# Designing a minibinder for a bacterial fimbrial protein

The target is a bacterial fimbrial protein.

Target sequence: MRVLLCLLTLVWLPSLSFHADAVDIEVNVTGEIYIPPCVINDNSPIIVRFSDMLTVDVDGQNNAETITVSVYCYAYSGAPYIKLTGSPLSNAPTNVLRTTISYLGIALYMGDSVDNSYPMTLGTGDIGYGYTVTAGLDLLNSGIGVFTFTAVLFTSDVERLQSGPFSASALMSLVYL

Starting binder: MDEFAELFEEFIEEVEEEGGKPSLELLKDYYNRFSELAEENGMALIIFHFDQGPPGTPPLDSAEEREEFAEFYEELLNQ

The predicted pose of the binder on its target:
């Protein structure tokens, strides 16, 4: 409405030609409508540390690290979705995050174990909010709780895998839809 | 979110240019930039690393650098 009113003051007689009928304007001292995300780990970065292991022990199964973080969801009706944003490891499953070492990735799972029934798949999913949460989320009434996930080292080529320190990073959001 | 994936690829390229062993300055620069993107998008930052030393100090050789990074890491965690 207000945008159309401004356009009408400028082009009020002859310039309706790009919209032969008047444009319905559905505007807007309305606030934005968005889905408030959960607060994860009190807005602090989540740190996951892996201890020493041999390159031949990188098998996508053993020596996993399980992380539990606080969550606070202002809105928690409907279904929970996790979006995990990061660089995928080439020639690996879609839940494997790339690291600074070639052929080394981090396989991610919802919940407290390495379980291929509960992958934390990278990406936006079909609706832009990632994928449904199927394990690891426990809200203790009133939208306060924890999310647990499991990370394990994965290699796409154990014979080419080099040793050394590594880093990887990802972004995560949690929202109820 | 192509922006974060592109930033992480840039980070990898710079680590490779330093011989696979990032400087303290490189780590601080990229972790700050990752944190800023996380905030801009309302997302949580996750950092994964292999750590044989005191927390937050992989590939740093001097005690002074490790102490400086630990202070930076505390600032990052308390934002």
């Amino acid at each position: 409405m207000r945008v159309l009113l401004c356009l009408l003051t400028l082009v009020w007689l002859p310039s309706l030609s790009f919209h032969a009928d008047a444009v319905d304007i559905e505007v807007n001292v309305t606030g934005e409508i968005y889905i408030p995300p959960c607060v994860i780990n009190d807005n602090s970065p989540i740190i996951v540390r892996f201890s020493d292991m041999l390159t031949v022990d990188v098998d996508g199964q053993n020596n996993a690290e399980t992380i539990t973080v606080s969550v606070y969801c202002y809105a928690y009706s409907g279904a929970p979705y996790i979006k995990l944003t990061g660089s995928p490891l080439s020639n690996a499953p879609t839940n494997v995050l790339r690291t600074t070492i070639s052929y080394l990735g981090i396989a991610l799972y919802m919940g407290d174990s390495v379980d291929n029934s509960y992958p934390m798949t990278l990406g936006t999913g079909d609706i832009g909010y990632g994928y449904t949460v199927t394990a690891g989320l426990d809200l203790l009434n009133s939208g306060i709780g924890v999310f647990t996930f499991t990370a394990v080292l994965f290699t796409s080529d154990v014979e080419r895998l080099q040793s050394g320190p590594f880093s990887a990073s990802a972004l995560m959001s949690l929202v109820y839809l | 979110m192509d922006e974060f994936a592109e930033l992480f690829e840039e980070f990898i390229e710079e680590v490779e240019e330093e011989g696979g062993k990032p400087s303290l300055e490189l780590l601080k620069d990229y972790y700050n930039r990752f944190s800023e993107l996380a905030e801009e998008n309302g997302m949580a930052l996750i950092i994964f690393h292999f750590d044989q030393g005191p927390p937050g100090t992989p590939p740093l050789d001097s005690a002074e650098e490790r102490e400086e990074f630990a202070e930076f890491y505390e600032e990052l965690l308390n934002q």

Every structure and binding effect here is a computed prediction, not a measurement.

## 1. Glu9Ala/Ala38Leu/Pro59Ala

Q: How does Glu9Ala/Ala38Leu/Pro59Ala compare with the starting design, our first template?

A: It is predicted to bind far worse. In the template, Glu9 forms a salt bridge with target Arg98, Ala38 grazes target Leu171, and Pro59 meets target Pro165. Alanine cannot keep that bridge, but the variant has no reliable placement, so the cause is uncertain.

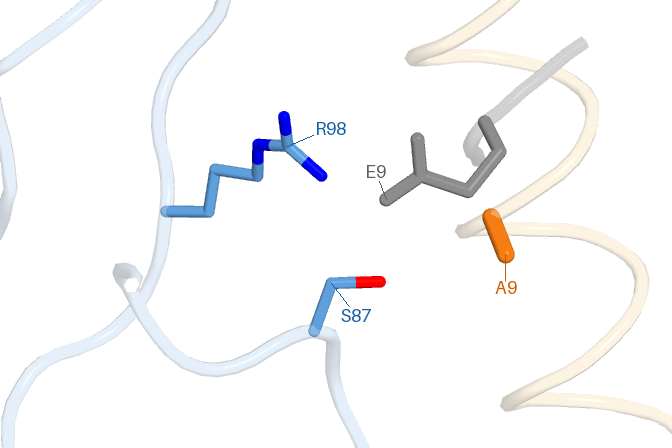
Glu9Ala near Ser87 and Arg98, with the old side chain gray, the new one orange and target residues blue. The close-ups each come from a single predicted structure, whose polar contacts are dashed; only those that persist from model to model count as bonds in the text.

## 2. Ile46Val/Asp51Ser

Q: What does Ile46Val/Asp51Ser do to the binder's strand?

A: Predicted binding is about the same. The shorter Val46 loses target Phe149, and Ser51 gives up a salt bridge with target Arg49. Both retain their backbone hydrogen bonds, which may matter more. The template stays.

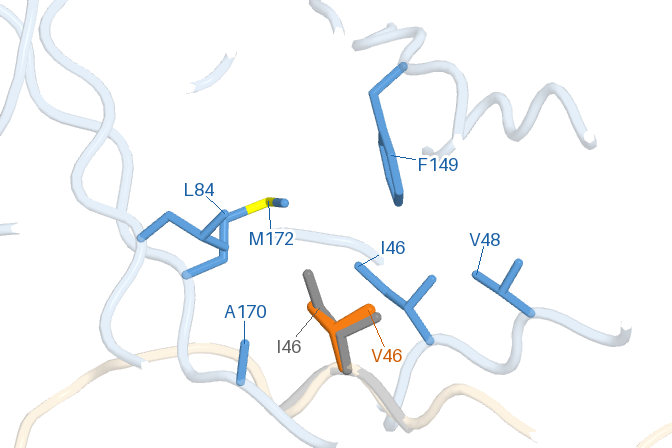
Ile46Val with target Ile46, Phe149 and Met172.

## 3. Phe4Asp/Leu45Thr/Ile47Met

Q: What follows from Phe4Asp/Leu45Thr/Ile47Met?

A: The variant is predicted to bind much worse, and its position is unresolved. Binder Leu45 and Ile47 normally pair with the target's strand, while Phe4 covers target Thr85, Gly86 and Ser169 through Leu171. A charge probably suits that patch poorly, though no mutation is isolated.

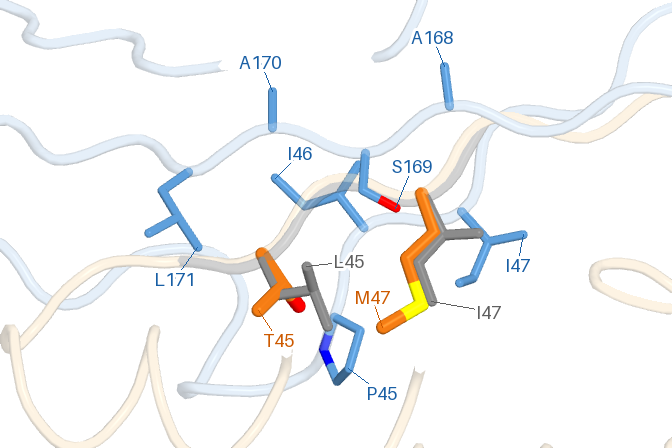
Leu45Thr/Ile47Met with target Pro45, Ile47 and Leu171.

## 4. Phe4Val/Phe8Pro/Pro55Asp

Q: How does Phe4Val/Phe8Pro/Pro55Asp fare?

A: It is predicted to bind worse. In the first helix, Val4 reaches only target Thr85 and Leu171, and Pro8 trades target Ala168 for Gly86. Loop residue Asp55 only brushes target Arg49. Reduced aromatic coverage and proline's tendency to disrupt helices are plausible causes.

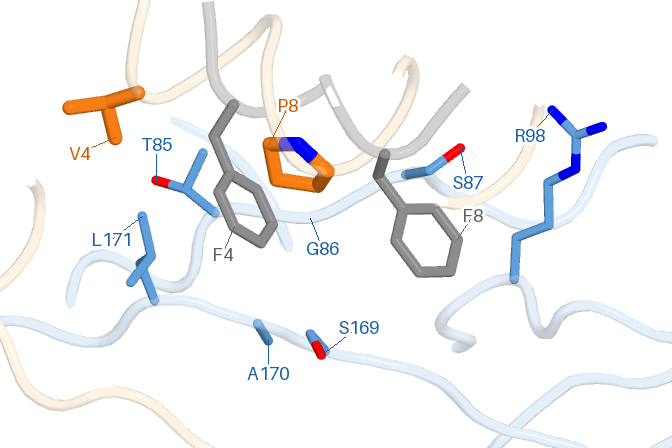
Phe4Val/Phe8Pro with target Thr85, Gly86 and Leu171.

## 5. Leu45Gln/Asp51Lys/Pro59Ser

Q: What is the effect of Leu45Gln/Asp51Lys/Pro59Ser?

A: Predicted binding hardly changes, so the template stands. Gln45 keeps its strand pairing but loses target Leu171, and Ser59 leaves target Pro165. Lys51 reverses the charge beside target Arg49, again suggesting that this salt bridge is dispensable.

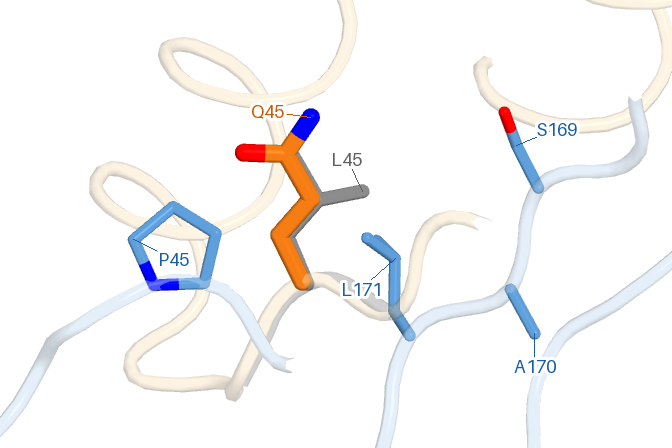
Leu45Gln with target Pro45 and Leu171.

## 6. Phe8Leu/Ile46Glu/Phe50Leu

Q: Where does Phe8Leu/Ile46Glu/Phe50Leu leave the design?

A: Predicted binding is far worse, with no dependable pose. The template's Phe8 touches target Ala168, its Phe50 lies against target Pro165 and Phe166, and its Ile46 sits among target Ile46, Phe149 and Met172. Burying glutamate in that greasy pocket is the likeliest problem.

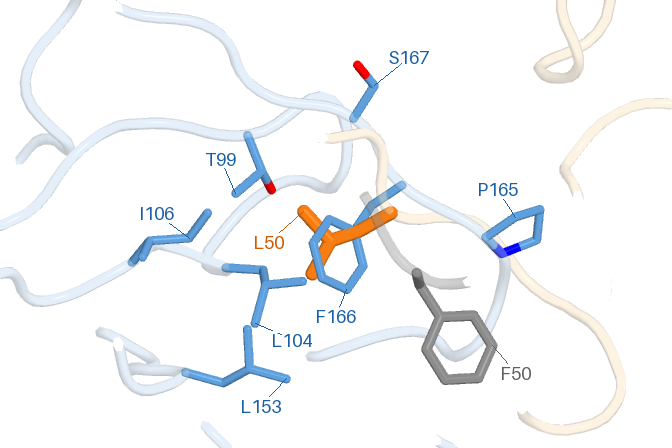
Phe50Leu, laid onto the template's pose, with target Pro165 and Phe166.

## 7. Phe11Ser/Gly42Lys/Phe48Trp

Q: What happens with Phe11Ser/Gly42Lys/Phe48Trp?

A: This variant is predicted to bind much worse and cannot be placed with confidence. In the template, Phe11 contacts target Thr100, Gly42 skims target Pro37, and Phe48 fills a hydrophobic pocket including target Val48, Leu97, Ile106 and Leu108. Tryptophan may be too bulky, but either accompanying mutation could contribute.

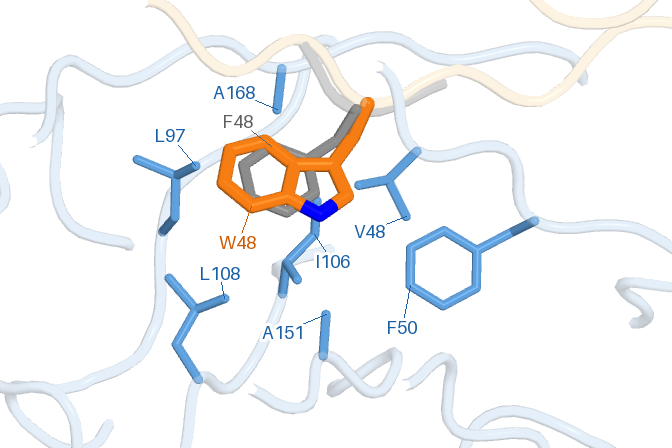
Phe48Trp with target Val48, Leu97, Ile106 and Leu108.

## 8. Leu37Tyr/Leu76Glu

Q: Does Leu37Tyr/Leu76Glu, in the second and third helices, change anything?

A: Predicted binding stays about level. The larger Tyr37 rests on target Leu171, which leucine only grazed, while Glu76 loses target Pro45. These changes may offset each other or simply matter little. Neither is kept.

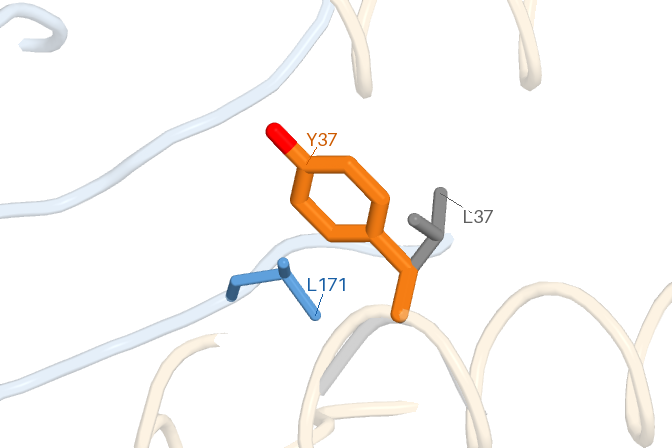
Leu37Tyr with target Leu171.

## 9. Phe11Leu/Phe50Gln

Q: How does the binder respond to Phe11Leu/Phe50Gln?

A: It is predicted to bind about as well, and the template remains. Leu11 still touches target Thr100. Gln50 sheds much of the ring's packing, but keeps its backbone bond to target Phe166 and adds a hydrogen bond to target Ser51's backbone. Neither aromatic ring seems essential.

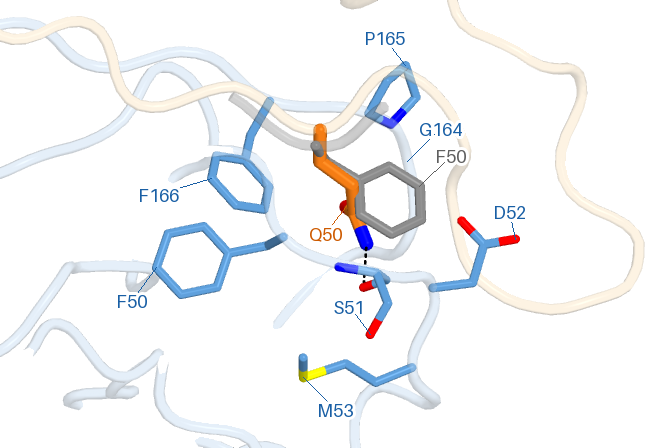
Phe50Gln with target Ser51 and Phe166.

## 10. Phe50Gly/Gly53Leu

Q: What comes of Phe50Gly/Gly53Leu?

A: It is predicted to bind better and becomes the template. Gly50 retains only the backbone bond to target Phe166. Position 53, previously a loop residue without steady contact, now touches target Asp52 and pairs with target Met53's backbone. Removing the ring may let the strand settle further along the target, although the mutations are not tested separately.

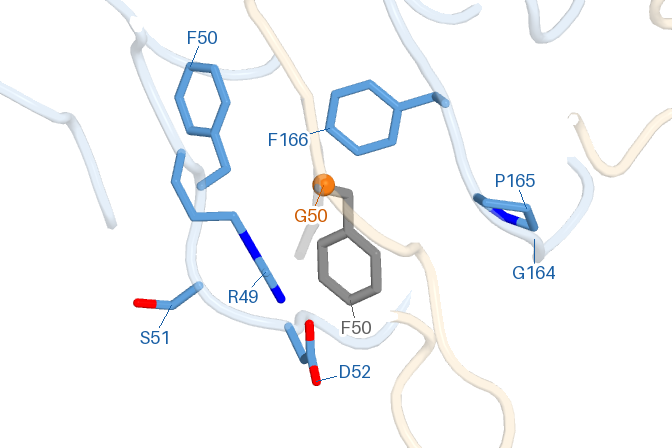
Phe50Gly with target Phe50, Asp52 and Phe166.

## 11. Ala44Trp/Leu45Phe

Q: What does Ala44Trp/Leu45Phe do at the start of the strand?

A: The variant is predicted to bind far worse. Ala44 and Leu45 form backbone bonds with target Met172 and Ile46, respectively. Their aromatic replacements lose those bonds and make only glancing contact, suggesting that the added bulk pries the strands apart.

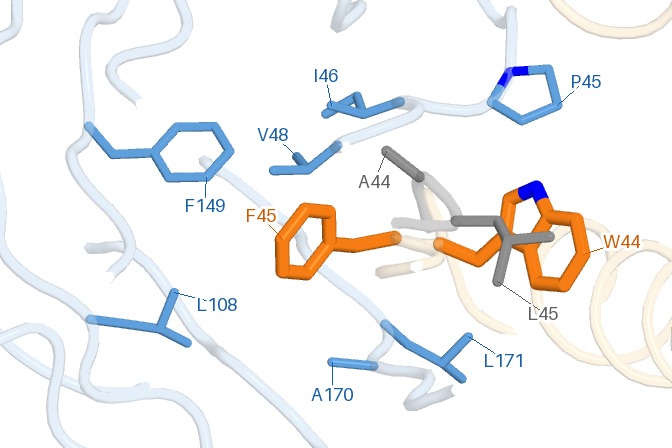
Ala44Trp/Leu45Phe with target Ile46, Ala170 and Leu171.

## 12. His49Arg/Pro55Phe/Leu76His

Q: How does His49Arg/Pro55Phe/Leu76His compare?

A: Predicted binding is worse. Binder Arg49 keeps its backbone bonds but loses histidine's contact with target Arg49, perhaps through charge repulsion. Phe55 and His76 make no lasting target contact, and binder Gln52 loses its backbone bond to target Gly164.

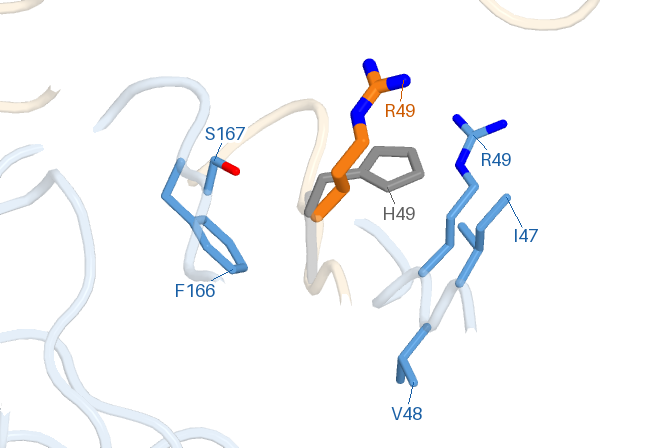
His49Arg with target Val48 and Arg49.

## 13. Pro22Leu/Asp51Glu

Q: What results from Pro22Leu/Asp51Glu?

A: The pair is predicted to bind better and is carried forward. In a loop where proline just reached target Pro165, Leu22 spreads across Pro165, Phe166 and Ser167. Glu51 adds contact with target Gly164, though it approaches the like-charged target Asp52. The extra packing plausibly outweighs that repulsion.

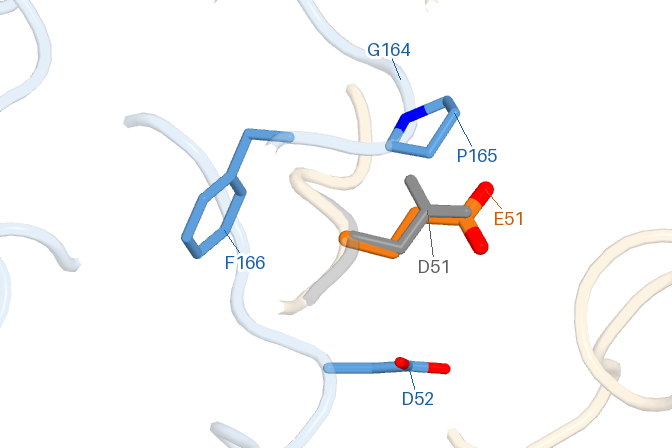
Asp51Glu with target Asp52, Gly164 and Pro165.

## 14. Leu45Glu/Ile47Tyr/Gln52Val

Q: How does the strand take Leu45Glu/Ile47Tyr/Gln52Val?

A: It is predicted to bind far worse. All three positions keep their backbone bonds. Glu45 puts a charge against target Pro45, Tyr47 swaps target Ile47 for Pro45 and Ser169, and Val52 swaps target Ile101 for Thr55. These shifts do not clearly explain so large a drop.

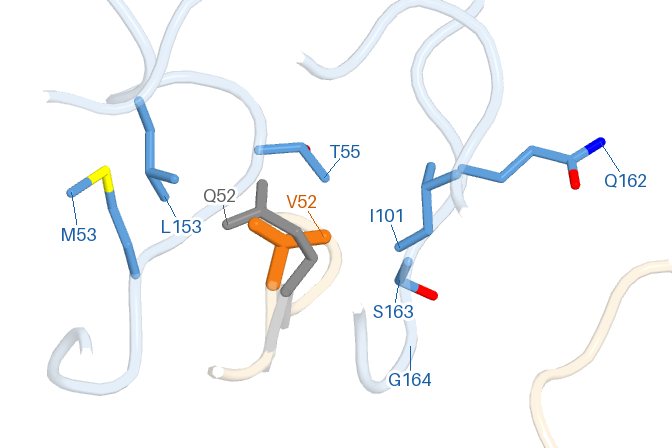
Gln52Val with target Thr55, Ile101 and Ser163.

## 15. Ile12Val/Leu53Gly/Leu77Ala

Q: What about Ile12Val/Leu53Gly/Leu77Ala?

A: It is predicted to bind better and becomes the template. Val12 keeps target Thr100 but loses Arg98. Gly53 preserves the backbone pairing with target Met53 and Thr55 and gains a further bond to Thr55, so leucine appears unnecessary here. Ala77's backbone bonds to target Ser44, and neighbouring contacts shift so that binder Gln52 also bonds to Thr55. Smaller side chains may permit a closer fit.

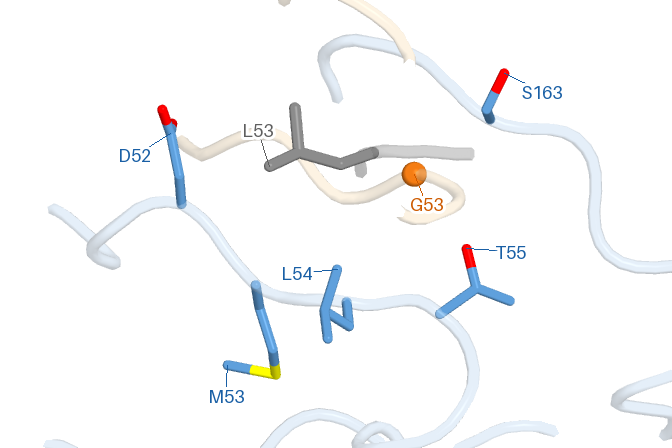
Leu53Gly with target Met53, Leu54 and Thr55.

## What this target wants

The best design is variant 15, which carries Ile12Val/Pro22Leu/Phe50Gly/Asp51Glu/Leu77Ala and is predicted to bind far better than the start.

Final binder: MDEFAELFEEFVEEVEEEGGKLSLELLKDYYNRFSELAEENGMALIIFHGEQGPPGTPPLDSAEEREEFAEFYEELANQ

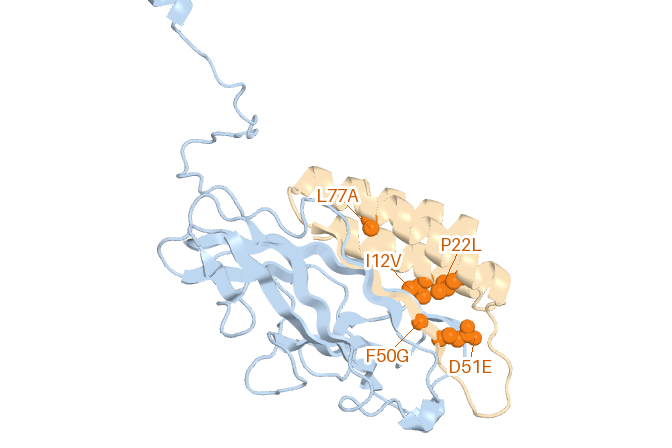
The final complex, with the target pale blue, the binder pale orange and side chains that differ from the start as orange spheres.

The predictions favor a binder whose residues 44 to 53 pair, backbone to backbone, with the target on both sides. Along that stretch, they favor a small residue at 44, isoleucine or valine at 46, phenylalanine in the pocket at 48, glycine at 50 and a hydrogen-bonding glutamine at 52. Position 51 tolerates varied polar side chains.

Around the strand, the favored design keeps aromatic Phe4 and Phe8 against the target, pairs Glu9 with target Arg98, and lays hydrophobic Leu22 over target Pro165 through Ser167.

The predictions argue against bulky aromatics at binder positions 44 and 45, tryptophan at 48, acidic residues at 4 or 46, and proline at 8. Because mutations always came in groups, these preferences for individual positions remain inferences.